# A minibinder at the surface of a DUF3775 protein

The target was a DUF3775 domain-containing protein from Verrucomicrobiae.

Target sequence: MDLPFKILNLEQIAEIGLLTDATRAHYARHSESGFHSADNQNDPGPPEAERKRNEAINDLSLEARQELIALYFFGRRIDRNPRYWNSDLRTALTQLNNPNVLDTDNLHDYLKLALKAFGITY

Starting binder sequence: SEAEELEKKAKKYYRKVKQSGGKDKQSLAKFVLYLDMALAELPEEEAAAVRKELSGMDLKQLKKYAKRVAKKEKKEAEKLGLEDPELDEMLKN

The two are predicted to dock like this:
């Protein structure tokens, strides 16, 4: 089967997935202080892995971001049949302005499941 | 511990809410639901300290709002045939 995405490439998918895993691992090892620590003017912001993950997503063209969101939705399907790909692309288009759409610790897992359904393992 | 992990997630989403100036309603819902789960699992002394730290919030009303947001999001996912184990866990009870 041909690759379902035209602009997004496997290197970008792998980078974003691995940065999501690194972000999850960072928060598993580190405790933040109290809830109001984010109000502190000395807050260093998110860890490097999370900043790089967000940059990698934000650097995508709108079409590549749409494809990434579609791949994520496809990976979340109970029935990951390629016939749903164009439907997932249309759904992803409605989510381009949603900053939370890819906000899951399991993003990499879903991306791998989606790629496996298209015969791609990395 | 499970309670510690839930509290860490609540703090993550609290930060997202603050960074958005309160506009990120999905993160607000996740903050409240993970907080509620954490408070149920924490020792009473620690839960009381957290409630005191957040005493300016009407957590009961926020929980009702957060459940409505999460249920709507789960319903949308079901229409699309998508799994959402995180929302399933947060919506227990």
């Amino acid at each position: 089967m041909d690759l379902p995405f035209k602009i997004l490439n496997l290197e970008q998918i792998a980078e974003i997935g691995l940065l999501t895993d690194a972000t999850r691992a960072h928060y598993a090892r580190h405790s933040e202080s109290g809830f109001h620590s984010a109000d502190n003017q000395n807050d260093p912001g998110p860890p490097e892995a999370e900043r790089k993950r967000n940059e990698a997503i934000n650097d995508l063209s709108l079409e590549a971001r749409q494809e990434l969101i579609a791949l994520y939705f496809f990976g979340r399907r109970i029935d990951r049949n390629p016939r749903y790909w164009n439907s997932d692309l249309r759904t992803a288009l409605t989510q381009l302005n949603n900053p939370n759409v890819l906000d899951t610790d399991n993003l990499h897992d879903y991306l791998k499941l989606a790629l496996k359904a298209f015969g791609i393992t990395y | 511990s499970e309670a510690e992990e839930l509290e860490k997630k609540a703090k993550k989403y609290y930060r997202k809410v603050k960074q958005s100036g309160g506009k990120d309603k999905q993160s607000l819902a996740k903050f409240v639901l993970y907080l509620d789960m954490a408070l149920a699992e924490l020792p009473e002394e620690e839960a009381a300290a957290v409630r005191k730290e957040l005493s300016g919030m009407d957590l009961k009303q926020l929980k009702k709002y957060a459940k409505r947001v999460a249920k709507k999001e789960k319903k949308e996912a079901e229409k699309l045939g998508l799994e959402d184990p995180e929302l399933d866990e947060m919506l227990k009870n």

All structures and outcomes below were predicted by computation, and none was tested by experiment.

## Helix 1 and the Arg76 patch

With leucine in place of Arg15, on the binder's first helix, the mutant came out level in the prediction with the starting design, which remained the baseline. Arginine had hydrogen-bonded to target Tyr27 and rested against Ala38, whereas leucine only grazed target Asp43. The arginine's contacts therefore seemed dispensable.

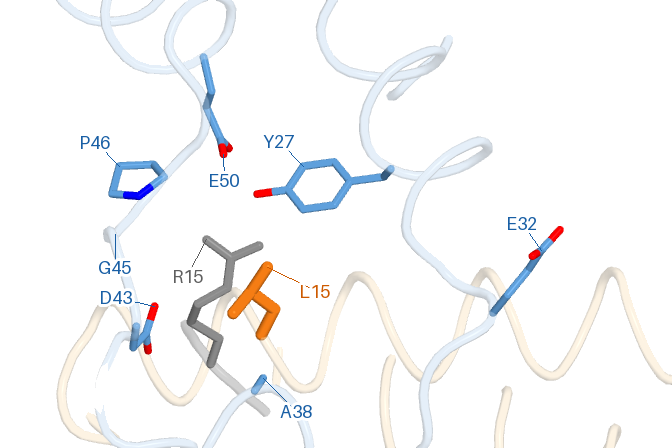
Leucine (orange) in place of Arg15 (gray), with target residues in blue, including Tyr27, Ala38 and Asp43. These views use one predicted model apiece and draw its polar contacts as dashes; the text goes by what most predictions agree on, which may be fewer bonds.

Valine in place of Ala77, on helix 4, gave a predicted loss. Alanine had just brushed target Arg76, and the mutant had no reliable placement on the target. Valine suits helices less well than alanine, but that faint contact did not explain the loss.

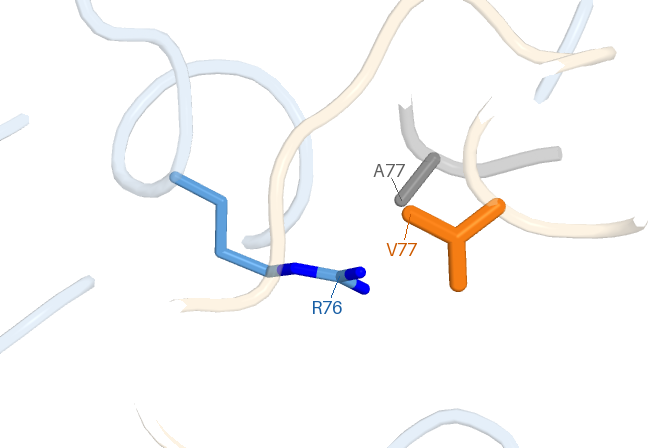
Valine in place of Ala77, beside target Arg76.

Phenylalanine in place of Ala10, together with arginine in place of Glu83, was disfavored by the calculation. Ala10 had sat against target Phe35, while Glu83, in the loop after helix 4, had leaned on target Ile78 and hydrogen-bonded through its backbone to Arg76. No convincing complex emerged. Crowding at the first site or charge repulsion at the second could have been responsible.

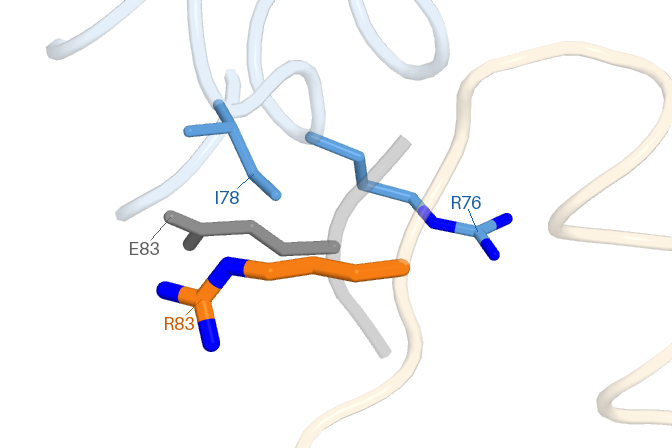
Arginine in place of Glu83, with target Arg76 and Ile78.

The predicted effect of alanine in place of Gly81 was negative. This loop glycine had only skimmed target Arg77 and Ile78, yet the mutant's docking was uncertain. The loop may have needed a backbone conformation that glycine adopts more easily.

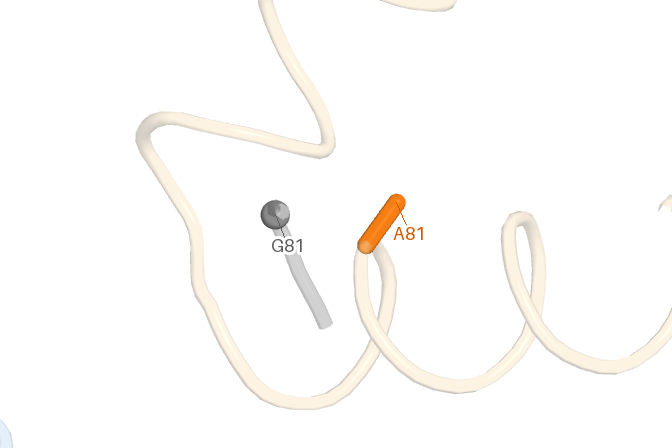
Alanine in place of Gly81, superimposed on the baseline pose.

Arginine in place of Lys8 made no appreciable predicted difference. Both side chains hydrogen-bonded to the backbone of target Ala28, while the packing shifted from target Ser31 to Tyr27 and Ala28. Either long, basic residue apparently served on this part of helix 1, and lysine stayed.

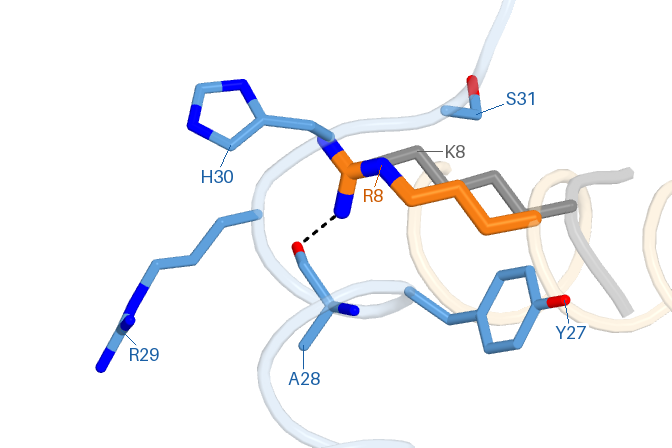
Arginine in place of Lys8, along target residues Tyr27 to Ser31.

Combining glutamate in place of Leu82 with tyrosine in place of Glu83 lowered predicted affinity. Leu82 had nestled against target Phe73, Arg76 and Arg77, next to the backbone bonds made by binder Glu83, and the mutant lacked a dependable pose. A carboxylate would be a poor substitute for that nonpolar packing, even near arginines, though the tyrosine might also have contributed.

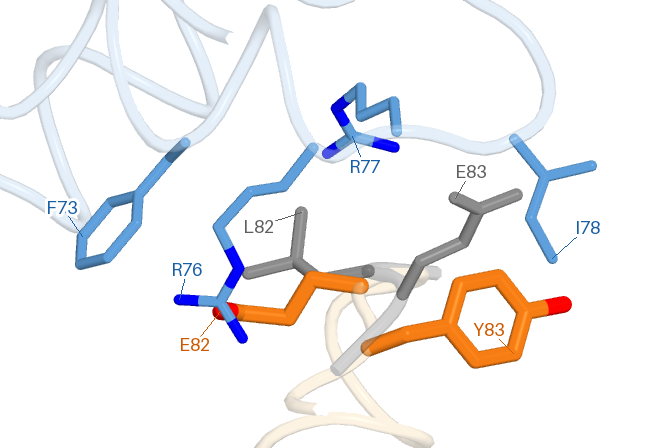
Glutamate in place of Leu82 and tyrosine in place of Glu83, overlaid on the baseline pose with target Phe73, Arg76, Arg77 and Ile78.

## The target's Phe35 loop and the surrounding contacts

A mutant with alanine in place of Tyr14 and asparagine in place of Glu83 came out behind in the prediction. From helix 1, Tyr14 had lain against target Phe35 and hydrogen-bonded to His36. The binding mode became unclear. Asparagine could in principle have kept the backbone bonds to target Arg76, which made the missing ring a suspect, but the pair did not separate the two effects.

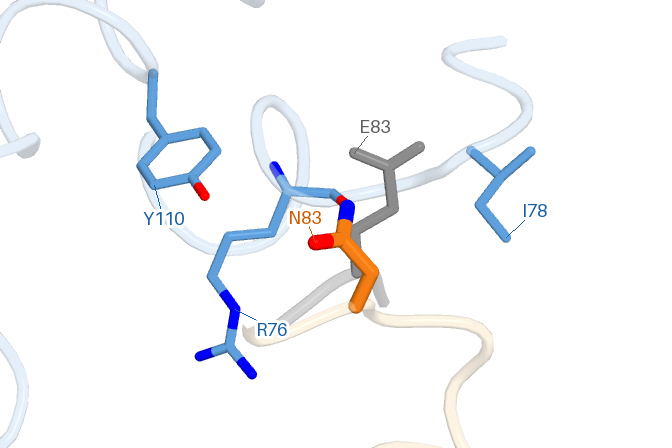
Asparagine in place of Glu83, with target Arg76, Ile78 and Tyr110.

Tyrosine in place of Lys9, paired with phenylalanine in place of Leu35, produced a predicted loss. Lys9 had scarcely reached target Asp105, while the binder's Leu35, on helix 2, had touched the target's Phe35. Extra bulk might have crowded that target ring, but without a trustworthy complex neither mutation could be singled out.

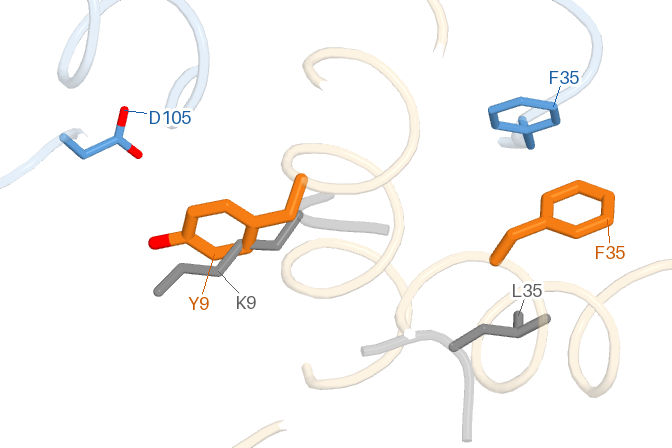
Phenylalanine in place of Leu35 and tyrosine in place of Lys9, with target Phe35 and Asp105.

With arginine in place of Tyr14, predicted affinity was lower. The contacts with target Phe35 and His36 gave way to an ill-defined interface. Length and hydrogen-bonding ability seemed insufficient to replace an aromatic ring.

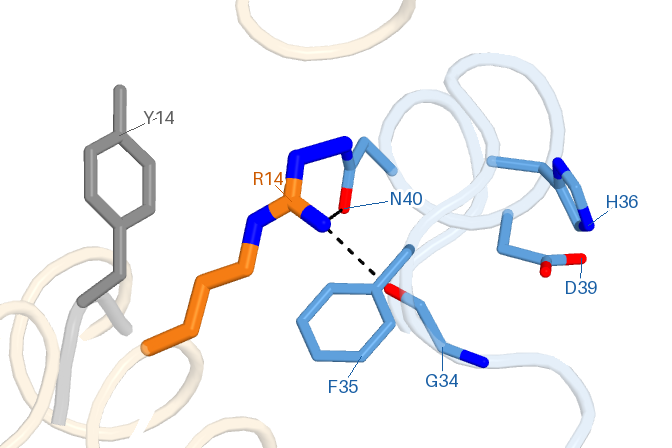
Arginine in place of Tyr14, near target Phe35, His36 and Asp39.

Aspartate in place of Gln26 and glutamine in place of Glu53 together had a negative predicted effect. Gln26, on helix 2, had hydrogen-bonded to target Asn100, and Glu53, on helix 3, to the backbone of target Phe35 and His36. The mutant could not be positioned reliably. An amide generally accepts hydrogen bonds less strongly than a carboxylate, but the new charge at binder position 26 was another possible cause.

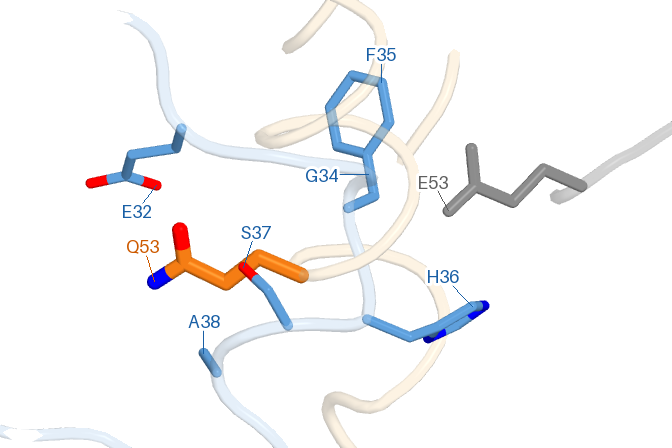
Glutamine in place of Glu53, set on the baseline pose near target Gly34, Phe35 and His36.

Glutamine in place of Leu82 was disfavored by the calculation. Leucine's fit against target Phe73, Arg76 and Arg77 was replaced by no well-defined arrangement. Since the two side chains are similar in size, this single mutation suggested that the patch preferred a nonpolar surface.

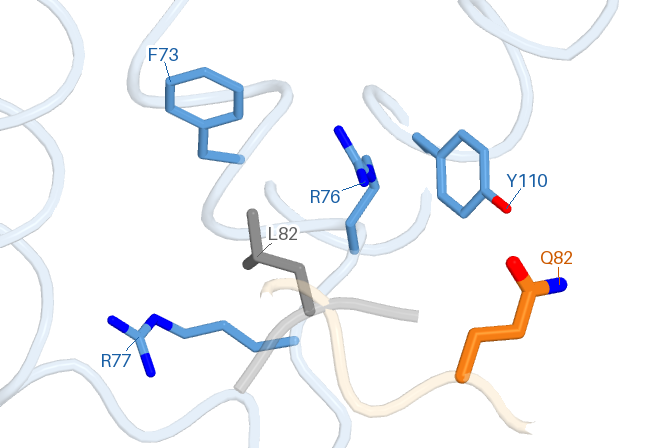
Glutamine in place of Leu82, superimposed on the baseline pose with target Phe73, Arg76, Arg77 and Tyr110.

Serine in place of Tyr14 led to a predicted loss, and the docking was again unresolved. Serine retained a hydroxyl but was probably too short to reach target His36 or cover Phe35 as tyrosine had.

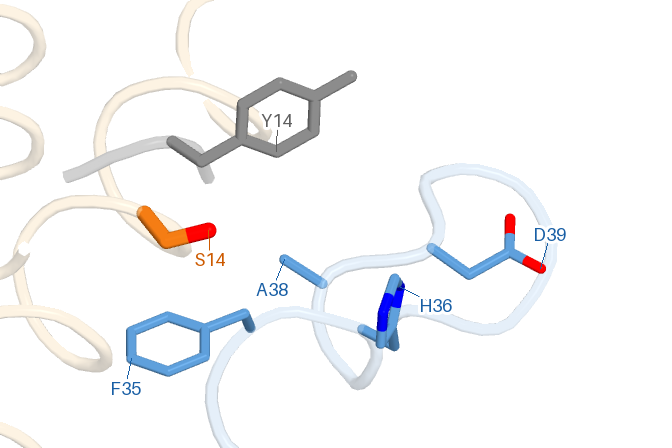
Serine in place of Tyr14, with target Phe35, His36, Ala38 and Asp39.

## Helix 1 and the target's aspartates

Isoleucine in place of Ala10, with glycine in place of Lys16, fell behind in the prediction. Ala10 had abutted target Phe35, and Lys16 had formed a salt bridge with target Asp103. The mutant yielded no credible pose. Added bulk, the missing charge and a helix loosened by glycine were all plausible reasons.

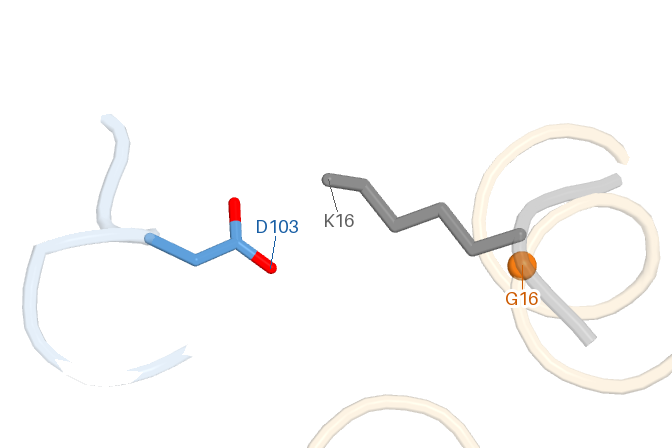
Glycine in place of Lys16, overlaid on the baseline pose with target Asp103.

Histidine in place of Gln19, with asparagine in place of Asp24, gave a predicted gain, and this mutant became the baseline. Gln19 had made no lasting contact, whereas histidine hydrogen-bonded to target Asp43 and lay against Gly45 and Pro46. The binder's loop residue 24 kept its hydrogen bond to target Asn100, while binder Lys12 lost its salt bridge to target Asp103. The new contacts pointed to histidine, although removing a negative charge near an acidic surface might also have helped.

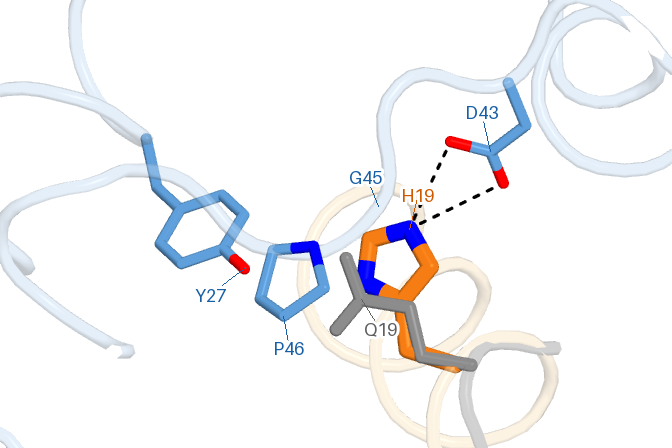
Histidine in place of Gln19, with the earlier binder superimposed on the new pose beside target Tyr27, Asp43, Gly45 and Pro46.

## Packing around target Phe35, Phe73 and Tyr27

Valine in place of Tyr14 came out far behind this baseline in the prediction. Here the tyrosine had contacted target Phe35 and Ala38 and hydrogen-bonded to Asp39, and with valine no secure placement remained. Hydrophobicity alone was apparently not enough, and every replacement tried at this position had lacked the aromatic ring.

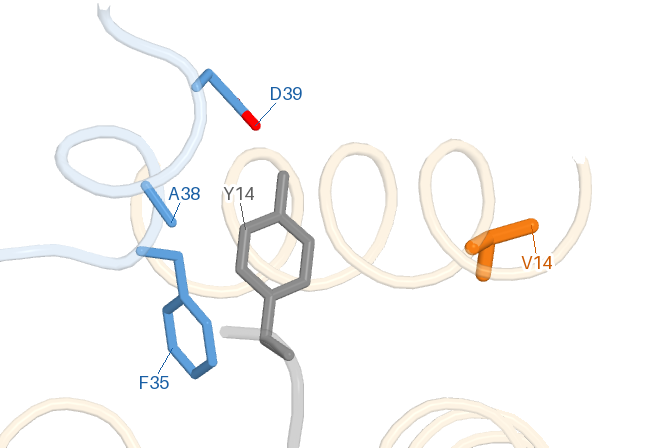
Valine in place of Tyr14, set on the baseline pose with target Phe35, Ala38 and Asp39.

Asparagine in place of Tyr13 and methionine in place of Leu82 brought a large predicted loss. Tyr13 had only brushed target Asp105, while Leu82 had still covered target Phe73, Arg76 and Arg77. The mutant's orientation was uncertain. Methionine is nonpolar but flexible, and asparagine can weaken a helix, but the contacts did not account for so large a drop.

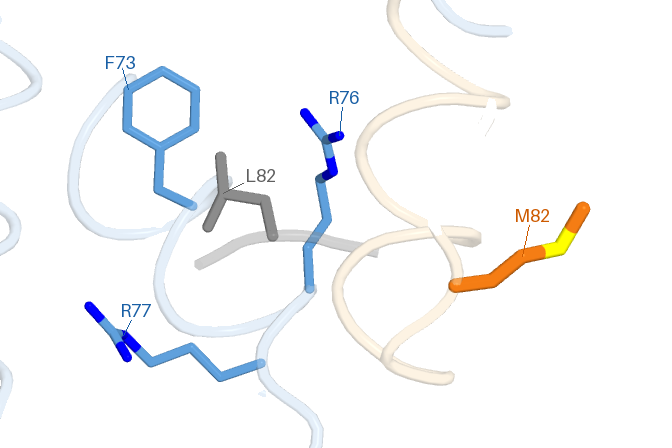
Methionine in place of Leu82, overlaid on the baseline pose with target Phe73, Arg76 and Arg77.

With leucine in place of Arg15 and tryptophan in place of Leu82, predicted affinity was much higher, and both mutations entered the baseline. Tryptophan preserved the packing against target Phe73, Arg76 and Arg77 and added a hydrogen bond to the Phe73 backbone. An indole suits such a site, offering a broad face to aromatic and arginine side chains and an NH to a carbonyl. Binder position 15 traded a hydrogen bond to target Ser33 and contact with Ala38 for packing against Tyr27 and His30.

Elsewhere, binder Glu7 gained contact with target Gly34 and hydrogen bonds to His36 and the Phe35 backbone. Binder Lys8 and Ala10 let go of target Ser31 and Phe35, respectively, and binder Tyr14 lost its bond to target Asp39. Leu15 alone had been neutral, which hinted at tryptophan as the main contributor, but that comparison had used a different baseline.

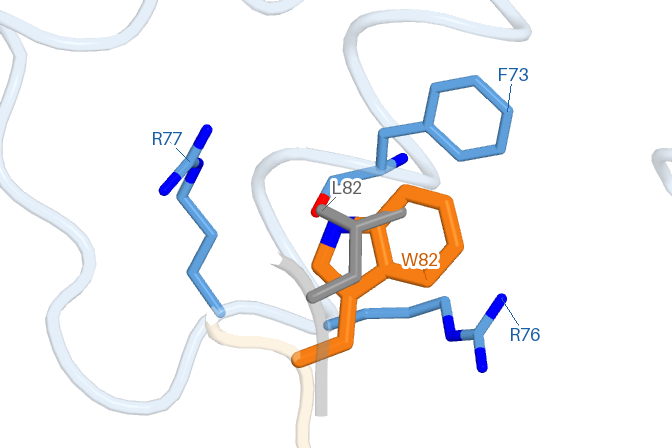
Tryptophan in place of Leu82, with target Phe73, Arg76 and Arg77.

The predicted effect of leucine in place of Lys12, together with methionine in place of Pro85, was negative. Leucine still touched target Tyr27 but gave up the salt bridge to Asp105. Pro85, on helix 5, had grazed target Tyr110, while methionine found no consistent partner. Binder Phe31 gained contact with target Phe35. The lost ion pair was a reasonable explanation, though removing the proline could also have mattered.

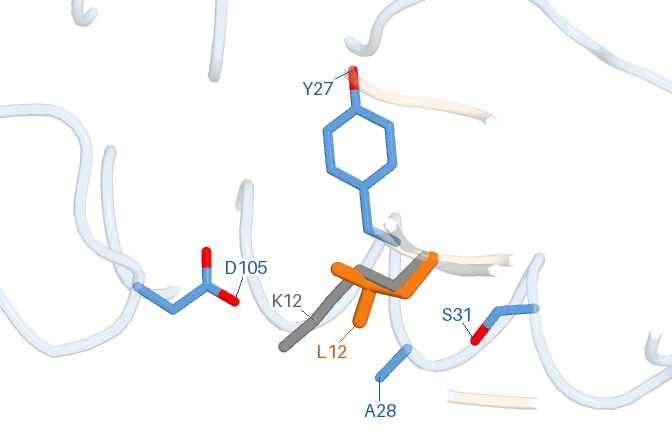
Leucine in place of Lys12, with target Tyr27, Ala28, Ser31 and Asp105.

Glutamine in place of Leu80, at the end of helix 4, was favored by the calculation and was kept. Both residues hydrogen-bonded through their backbone to target Arg77, so the local contacts did not explain the gain. Farther away, binder Phe31 came to rest against target Phe35, though that had also happened in the preceding, disfavored mutant.

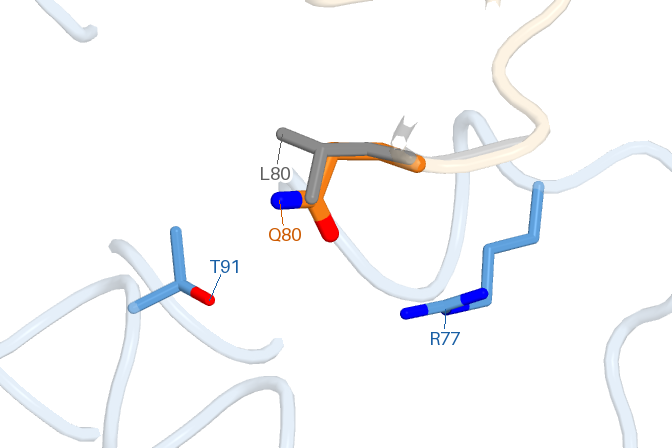
Glutamine in place of Leu80, with target Arg77 and Thr91.

## The interface as a whole

The best design carried Leu15, His19, Asn24, Gln80 and Trp82. It came out far ahead of the starting binder in the prediction, with a confidently modelled interface.

Final binder sequence: SEAEELEKKAKKYYLKVKHSGGKNKQSLAKFVLYLDMALAELPEEEAAAVRKELSGMDLKQLKKYAKRVAKKEKKEAEKQGWEDPELDEMLKN

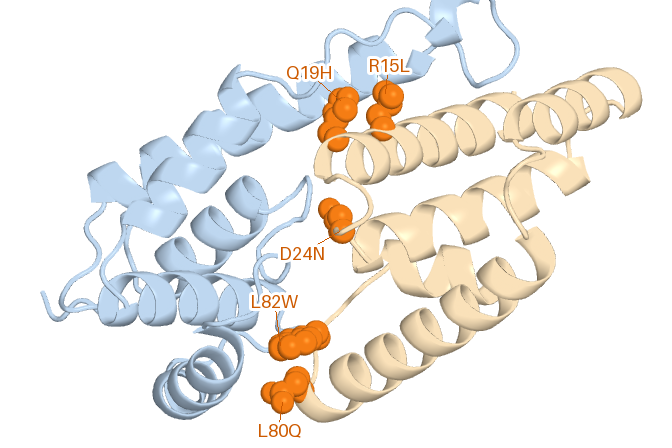
The final complex, with the target in pale blue, the binder in pale orange and the mutated side chains as orange spheres.

The predictions favored a binder that surrounded target Phe35 with Lys11, Tyr14, Phe31, Val50 and Leu54. Tyrosine at position 14 was the clearest preference, since arginine, serine and valine each fell behind as single mutations. Along the same helix, the favored design set Leu15 against target Tyr27 and His30 and extended His19 to target Asp43, Gly45 and Pro46. Its basic Lys12, Lys16 and Lys18 met the target's acidic Asp43, Asp103 and Asp105.

At the target's Phe73 and Arg76 patch, the calculations favored a binder loop presenting a broad, hydrogen-bond-donating ring, Trp82, preceded by polar Gln80 and flexible Gly81. Backbone hydrogen bonds and a salt bridge from binder Asp84 to target Arg76 held that loop in the model. The predictions argued against glutamine at binder position 82 and against enlarging Ala77 or Gly81. Less certainly, because the mutations came in pairs, they also disfavored bulk at binder positions 10 and 35, an acid at 82, and giving up the charges of Lys12, Lys16 or Glu53.